# Shaping a minibinder against a Streptomyces carrier domain

The target was a carrier domain-containing protein from Streptomyces, possibly a single domain of it. The site spanned two stretches, one from Phe40 to Gly55 and the other from Glu64 to Asp72, each combining helix and loop.

Target sequence: MNTESVVNGNELEIAAMLEAAISADLELPDGQRVDWHMTFVELGLDSAAVVAVSGVAGERLGLEVPPEWLFDHPTIHDLARFLARKTSPEDDRV

Starting binder, 94 residues: SERRERLLRVAIVFEIIKEAFKNGEIDPEELIEAFDDVFDEEGEEDFPALLALLDYAVKGLARGGDPEFAEYLYEFRDRKRRAFERFAERRRRQ

Computed backbone of the complex, before any changes:
Amino acid sequence: MNTESVVNGNELEIAAMLEAAISADLELPDGQRVDWHMTFVELGLDSAAVVAVSGVAGERLGLEVPPEWLFDHPTIHDLARFLARKTSPEDDRV
Amino acid sequence: SERRERLLRVAIVFEIIKEAFKNGEIDPEELIEAFDDVFDEEGEEDFPALLALLDYAVKGLARGGDPEFAEYLYEFRDRKRRAFERFAERRRRQ
Repeated sequence: MNTESVVNGNELEIAAMLEAAISADLELPDGQRVDWHMTFVELGLDSAAVVAVSGVAGERLGLEVPPEWLFDHPTIHDLARFLARKTSPEDDRV
Repeated sequence: SERRERLLRVAIVFEIIKEAFKNGEIDPEELIEAFDDVFDEEGEEDFPALLALLDYAVKGLARGGDPEFAEYLYEFRDRKRRAFERFAERRRRQ
């Protein structure tokens, strides 16, 4: 397989989506950025926010995103990288 | 979905329990018992999600608190995780 990494582009789109979902849940002012390397706990997410964000992510990506993945991959950066692997572009090359 | 709605209700219950503790309405032992009761009422298929929600709740409580209290909470979380791992192992052997 001569696949080059296309994860960075997809990964960045997923990270941006996660930032938007978290910003909406935290009701952050327009234009305020969310640090992609802070843990969700440090960002102030509570248990309900974790469920909500996982639901938004699942809807946007078209796959089930269990809330426990936000525990295992506790930053936007880590979670986006993981989700990019789950949405691997192998189907996209068809 | 029904699963997402159910998990949201659980997350809200965890937040209610957390607020009751922060307001002094329950003590640390009552806090642990209340969390534990949530696990008793849910199906084992949801335990990974419940563990993730619990982890967010206990980390939130421990973040600015007494290290001894934080350790108490983490020991409870770890007991639940080990109980789930034993259950999952038995299921694979069936």

All structures and outcomes here were computed rather than measured. Each step was made from, and compared with, the best design so far, called the working design. Changes always refer to binder residues.

## Helices 1 and 3

Step 1 changed arginine 4 to leucine, leucine 8 to glutamate, phenylalanine 14 to histidine and alanine 49 to leucine, and ranked lower. Neither this variant nor the start could be placed reliably on the target, so no contacts explained the difference.

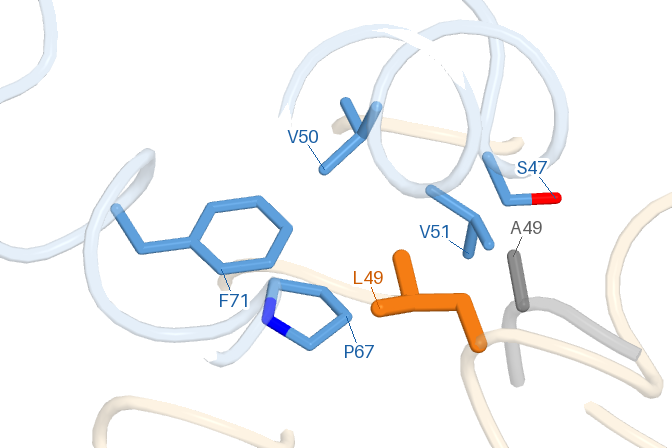
Alanine 49 to leucine near target Val51, Pro67 and Phe71, the old binder overlaid on the new pose (old side chain gray, new orange, target blue). In every panel, a dashed line is a polar contact in that particular model; only those that persist from model to model count as bonds in the text.

Step 2, alanine 52 to lysine in helix 3, ranked far higher and became the working design. The binder now had a defined position, with Lys52 lying against target Glu68 and Phe71 and forming a salt bridge with Asp72. Lysine probably suited this spot because its hydrocarbon stem could cover the ring while its charged tip reached the acid.

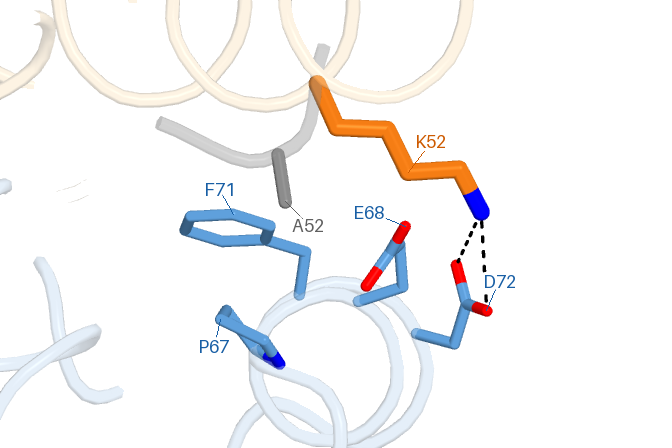
Alanine 52 to lysine beside target Glu68, Phe71 and Asp72.

Step 3 changed leucine 7 to glutamate and alanine 11 to tyrosine in helix 1, and ranked far lower. Leu7 had rested on target Pro67, and Ala11 on Ser47 and Ala48; the variant's placement was uncertain. Charge against the proline or bulk in a tight space could have been responsible.

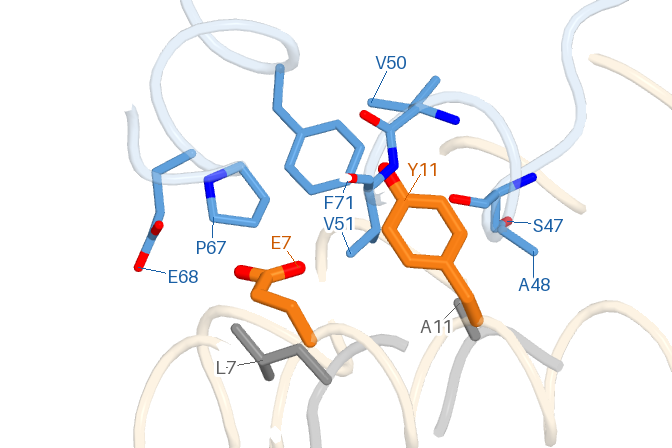
Leucine 7 to glutamate and alanine 11 to tyrosine, overlaid on the earlier pose near target Ser47, Ala48 and Pro67.

Step 4 combined leucine 53 to isoleucine, valine 58 to isoleucine, glycine 60 to aspartate and arginine 92 to alanine. Expected to be a much stronger binder, it became the working design. Position 53 stayed against target Phe71, position 60 still only grazed Val41, and the other two made no lasting contact. Binder Glu15 lost its packing against target Ser47. These contacts did not explain the gain.

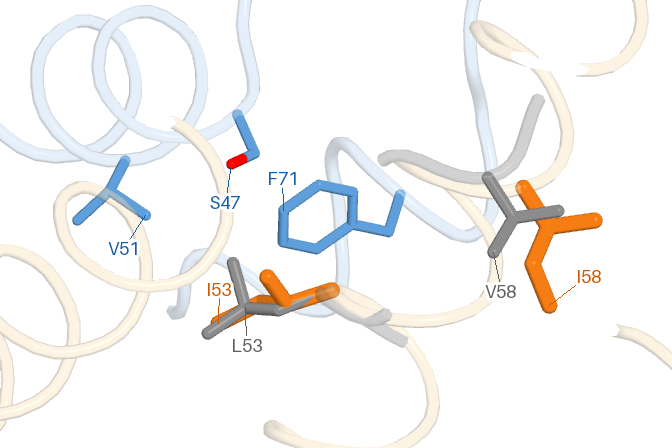
Leucine 53 to isoleucine and valine 58 to isoleucine, with target Ser47, Val51 and Phe71.

Step 5, aspartate 55 to threonine, ranked about level and was not kept. Neither side chain at this helix 3 position engaged the target consistently.

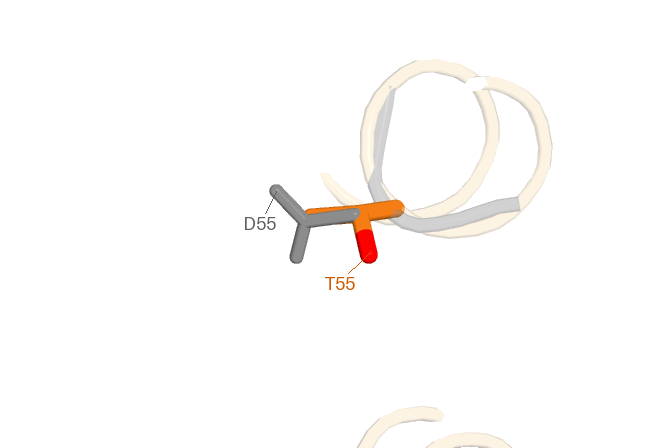
Aspartate 55 to threonine, with no target residue close enough to draw.

Step 6 changed isoleucine 12 to lysine and alanine 49 to valine; it ranked higher, and both were carried forward. Position 12 brushed target Ala48 before and after, whereas Val49 settled against Glu68, which alanine had scarcely reached. The fuller contact may have helped, although neither change was tested alone.

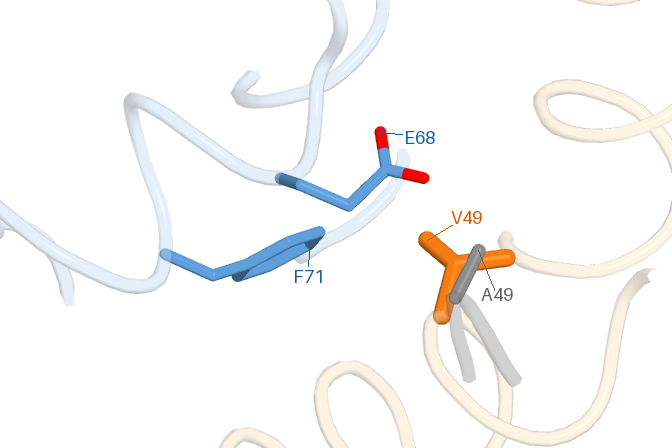
Alanine 49 to valine beside target Glu68 and Phe71.

## The beginning of helix 1

Step 7, arginine 3 to leucine, was expected to be a much weaker binder. Arg3 had formed a salt bridge with target Glu68, while leucine made no lasting contact. The charge pair therefore appeared important.

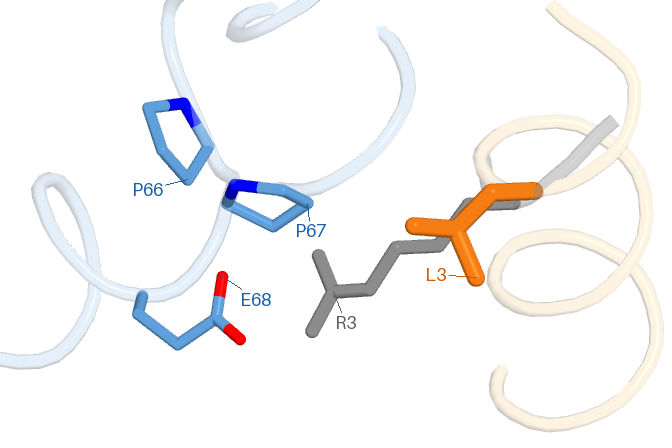
Arginine 3 to leucine near target Pro66, Pro67 and Glu68.

With arginine 4 to leucine and leucine 7 to isoleucine, step 8 ranked lower. Arg4 had lain against target Gly55 and hydrogen-bonded to Ser54 and the Val65 backbone; Leu4 merely leaned on Pro67. Ile7 kept Pro67 and added Val51, and binder Lys52 gained packing against target Asp72. The lost hydrogen bonds plausibly outweighed these additions.

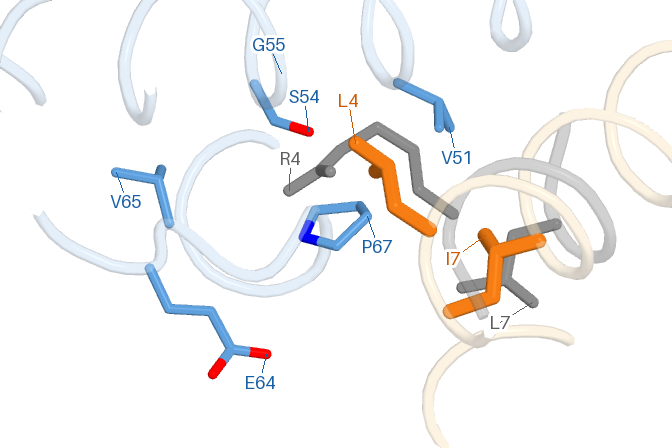
Arginine 4 to leucine and leucine 7 to isoleucine, with target Val51, Ser54, Val65 and Pro67.

Step 9, arginine 4 to lysine, also ranked lower. Lysine kept the bond to the target's Val65 backbone and touched Pro67, but lost Ser54 and Gly55. Positive charge alone was evidently insufficient, perhaps because arginine's broad tip can bond with several partners at once.

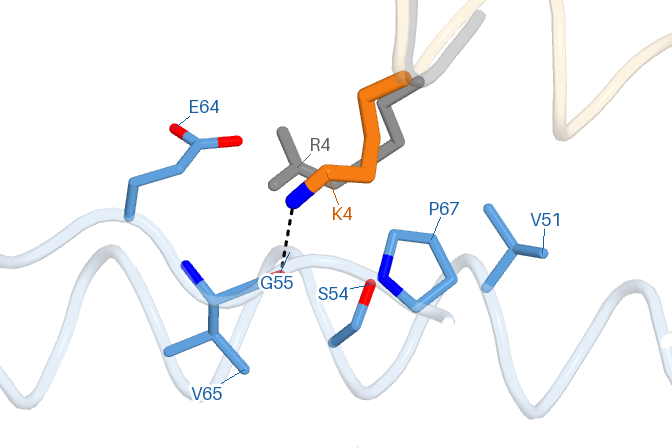
Arginine 4 to lysine near target Ser54, Gly55 and Val65.

## The wider contact face

Step 10 changed arginine 3 to aspartate, leucine 8 to phenylalanine, alanine 11 to threonine and lysine 52 to arginine. It ranked far lower, and no dependable binding geometry emerged. Aspartate put a negative charge where arginine had paired with target Glu68, a likely liability. However, the changes also disturbed Leu8's seat on target Ala48 and Val51, the Ala11 fit and the Lys52 anchor, so the cause remained open.

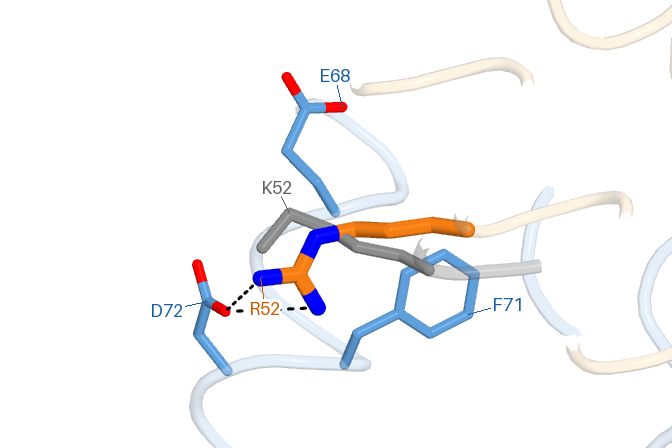
Lysine 52 to arginine with target Glu68, Phe71 and Asp72.

Step 11 changed aspartate 27 to threonine, proline 48 to lysine, tyrosine 56 to histidine and aspartate 60 to glycine, and was expected to be a weaker binder. Positions 27 and 48 stayed out of steady contact, and position 60 remained marginal. Tyr56 had covered target Phe40, Val41, Leu45, Asp46, Ser47, Val50 and Phe71, hydrogen-bonding to the backbones of the first three. Histidine kept the Leu45 bond but lost the other two, along with packing against Leu45 and Val50.

Elsewhere, binder Arg4 gained a salt bridge with target Glu64, and Ile53 a backbone hydrogen bond to target Ser47, while Glu15 lost a bond to that serine. No single cause could be assigned.

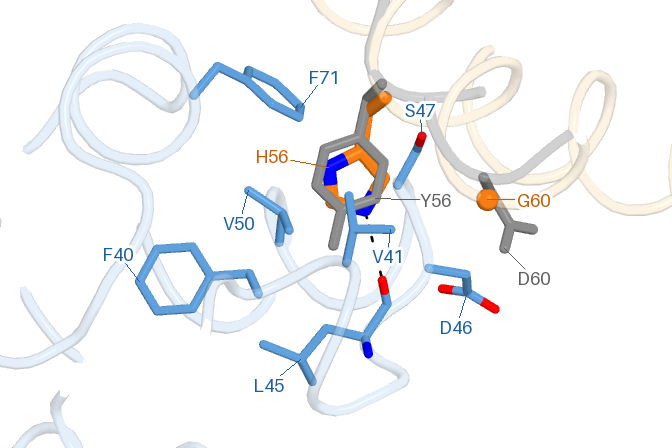
Tyrosine 56 to histidine and aspartate 60 to glycine near target Phe40, Val41 and Leu45.

Step 12, leucine 7 to tyrosine with glutamate 15 to arginine, ranked far lower. Tyr7 only skimmed target Val51, Pro67 and Glu68. Glu15 had sat against target Asp46 despite their like charges, hydrogen-bonding to Ser47 and its backbone; arginine traded those bonds for a salt bridge with Asp46. Binder Ile53 gained contact with target Ser47, but Lys52 left target Glu68 and Tyr56 lost two backbone bonds. The new charge pair apparently could not offset these losses.

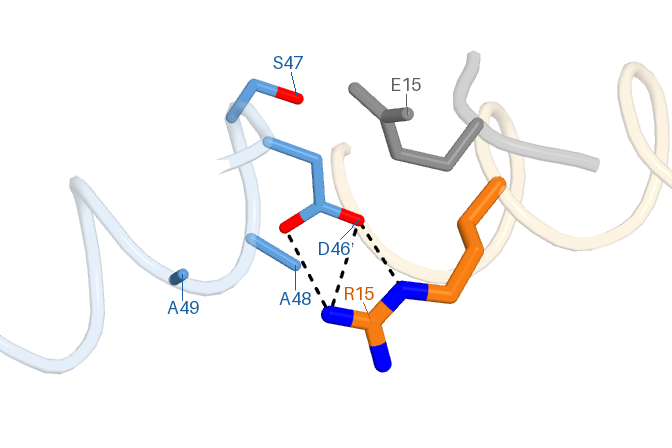
Glutamate 15 to arginine beside target Asp46 and Ser47.

In step 13, alanine 11 to tyrosine, glutamate 15 to phenylalanine, valine 49 to histidine and arginine 63 to asparagine together ranked far lower. The binder could not be reliably positioned. Rings at 11 and 15 may have crowded target Ser47, though Val49's contact with target Glu68 and Arg63's with Val41 were also at stake.

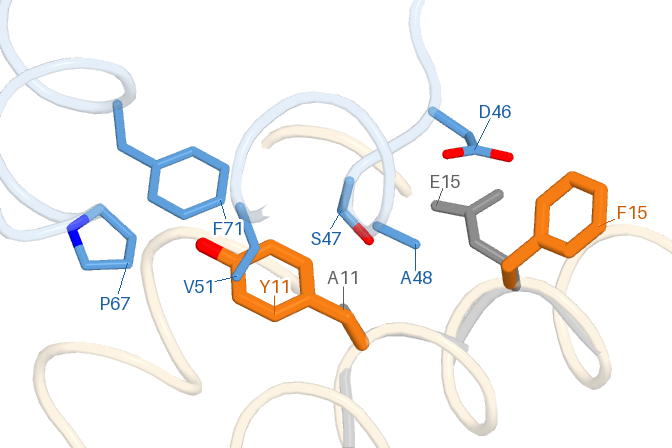
Alanine 11 to tyrosine and glutamate 15 to phenylalanine, overlaid on the earlier pose near target Asp46, Ser47 and Ala48.

Step 14 changed lysine 12 to isoleucine, tyrosine 56 to arginine, aspartate 60 to glycine and alanine 92 to arginine, and was expected to be a far weaker binder. Its placement was unresolved. Only position 56 had made substantial contact, so putting a long, charged chain in the ring's largely nonpolar niche was the likeliest cause.

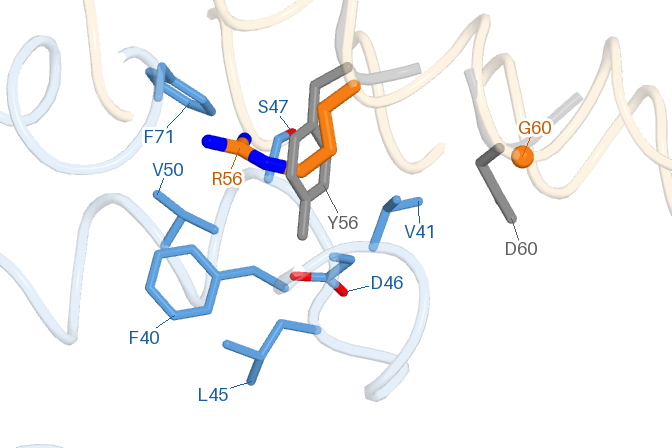
Tyrosine 56 to arginine and aspartate 60 to glycine, overlaid on the earlier pose near target Phe40, Val41 and Phe71.

Step 15 combined leucine 7 to tyrosine, alanine 11 to isoleucine, valine 49 to lysine and arginine 63 to isoleucine. It too ranked far lower, without a trustworthy pose. All four original residues had touched the target. Every enlargement of Ala11 had now accompanied a large drop, suggesting little room against target Ser47 and Ala48, although none was isolated.

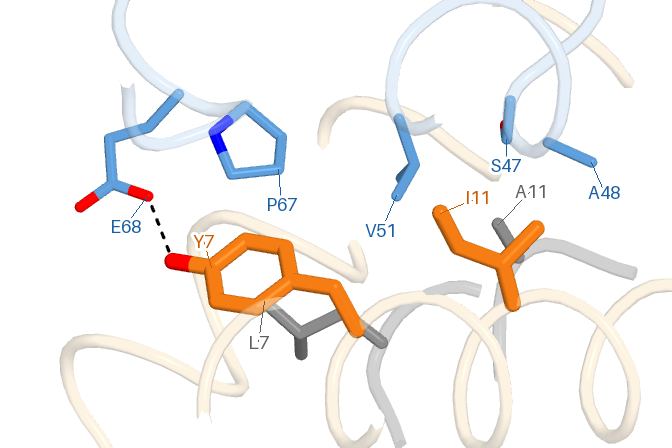
Alanine 11 to isoleucine and leucine 7 to tyrosine, with target Ser47, Ala48 and Pro67.

## Around the target's Asp46 and Ser47

Step 16, glutamate 15 to arginine with aspartate 60 to asparagine, ranked far lower. The binder shifted: Arg15 was away from target Asp46 and Ser47 and just grazed Phe71, while position 60 lost its faint contact with Val41. Glutamate's hydrogen bonds may have helped hold the original orientation.

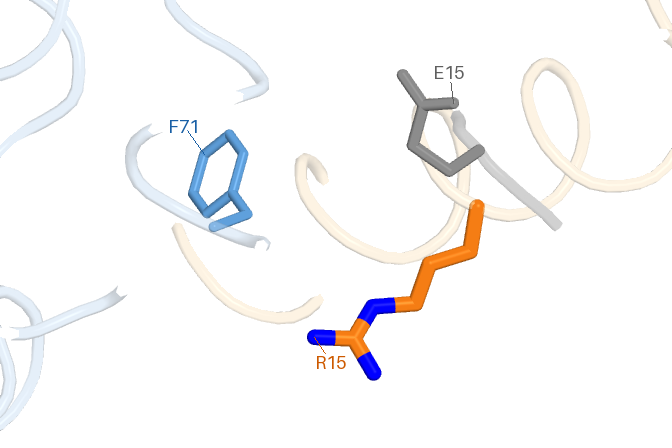
Glutamate 15 to arginine near target Phe71, with the old binder overlaid on the new pose.

Step 17 changed tyrosine 56 to histidine and alanine 57 to valine. It was expected to be a stronger binder and became the working design. His56 made the same reduced contacts as in step 11, and Val57 brushed target Ser47, which alanine had not steadily reached. Binder Arg4 gained the salt bridge with target Glu64, and Lys52 added packing against target Asp72. Since histidine appeared in both a lower- and a higher-ranking variant, its effect could not be separated from the accompanying changes.

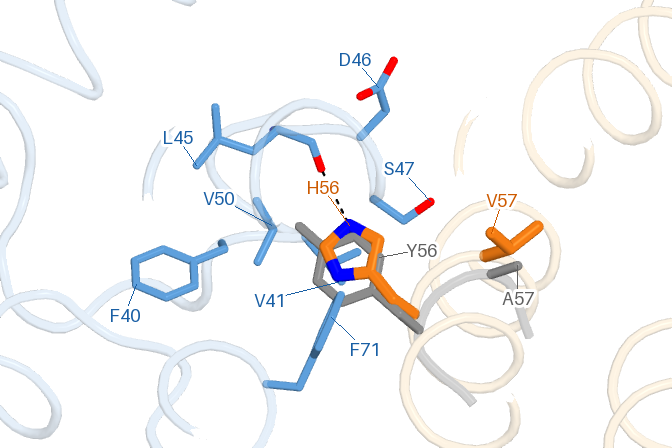
Tyrosine 56 to histidine and alanine 57 to valine near target Phe40, Val41, Ser47 and Phe71.

Step 18, glutamate 15 to arginine alone, ranked far lower and left the binder's position uncertain. Although arginine offered the opposite charge to target Asp46, accepting hydrogen bonds from Ser47 seemed to matter more, consistent with every replacement tried here.

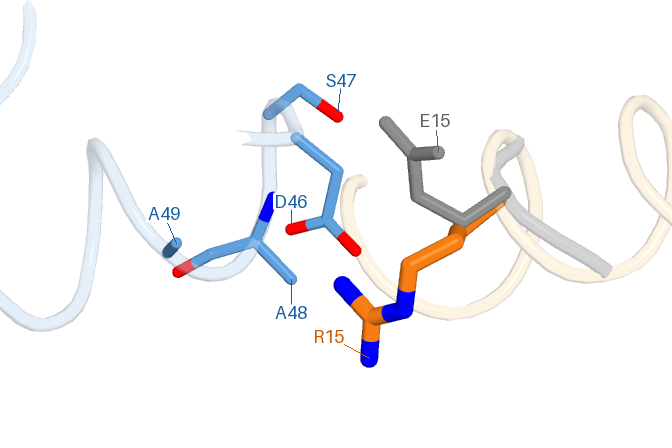
Glutamate 15 to arginine, overlaid on the earlier pose beside target Asp46 and Ser47.

## What the target favors

The best design came from step 17 and also carried the changes of steps 2, 4 and 6. It ranked far higher than the start and had a confidently predicted interface.

Final sequence: SERRERLLRVAKVFEIIKEAFKNGEIDPEELIEAFDDVFDEEGEEDFPVLLKILDHVIKDLARGGDPEFAEYLYEFRDRKRRAFERFAERRARQ

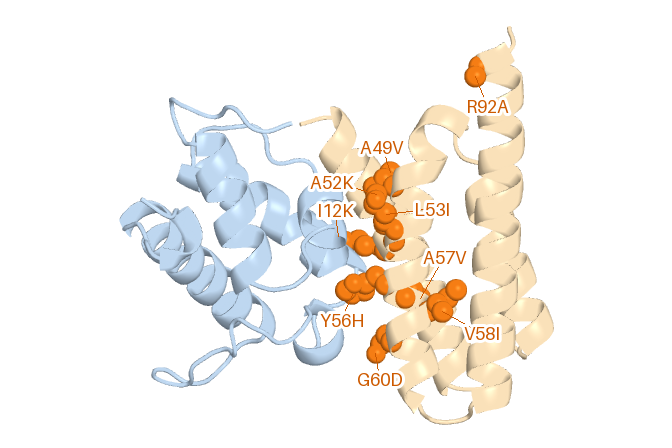
The final complex, with the target pale blue, the binder pale orange and side chains that differ from the start as orange spheres.

On helix 1, the predictions favored arginine at 3 for target Glu68, arginine at 4 for Ser54, Glu64 and the Val65 backbone, and glutamate at 15 for Ser47. Between them, Leu7, Leu8 and the small Ala11 fitted the target's Pro67, Val51, Ala48 and Ser47.

On helix 3, they favored lysine at 52, reaching across target Phe71 to Asp72, and a hydrogen-bonding ring at 56, histidine or tyrosine, directed at the Leu45 backbone. Val49, Ile53 and Lys59 supplied supporting contacts with target Glu68, Phe71 and Val41, respectively.

The predictions argued most clearly against leucine at 3, lysine at 4 and arginine at 15, despite the acid beside that last position. Evidence from combined changes also discouraged bulk at 11, glutamate or tyrosine at 7, and arginine at 56.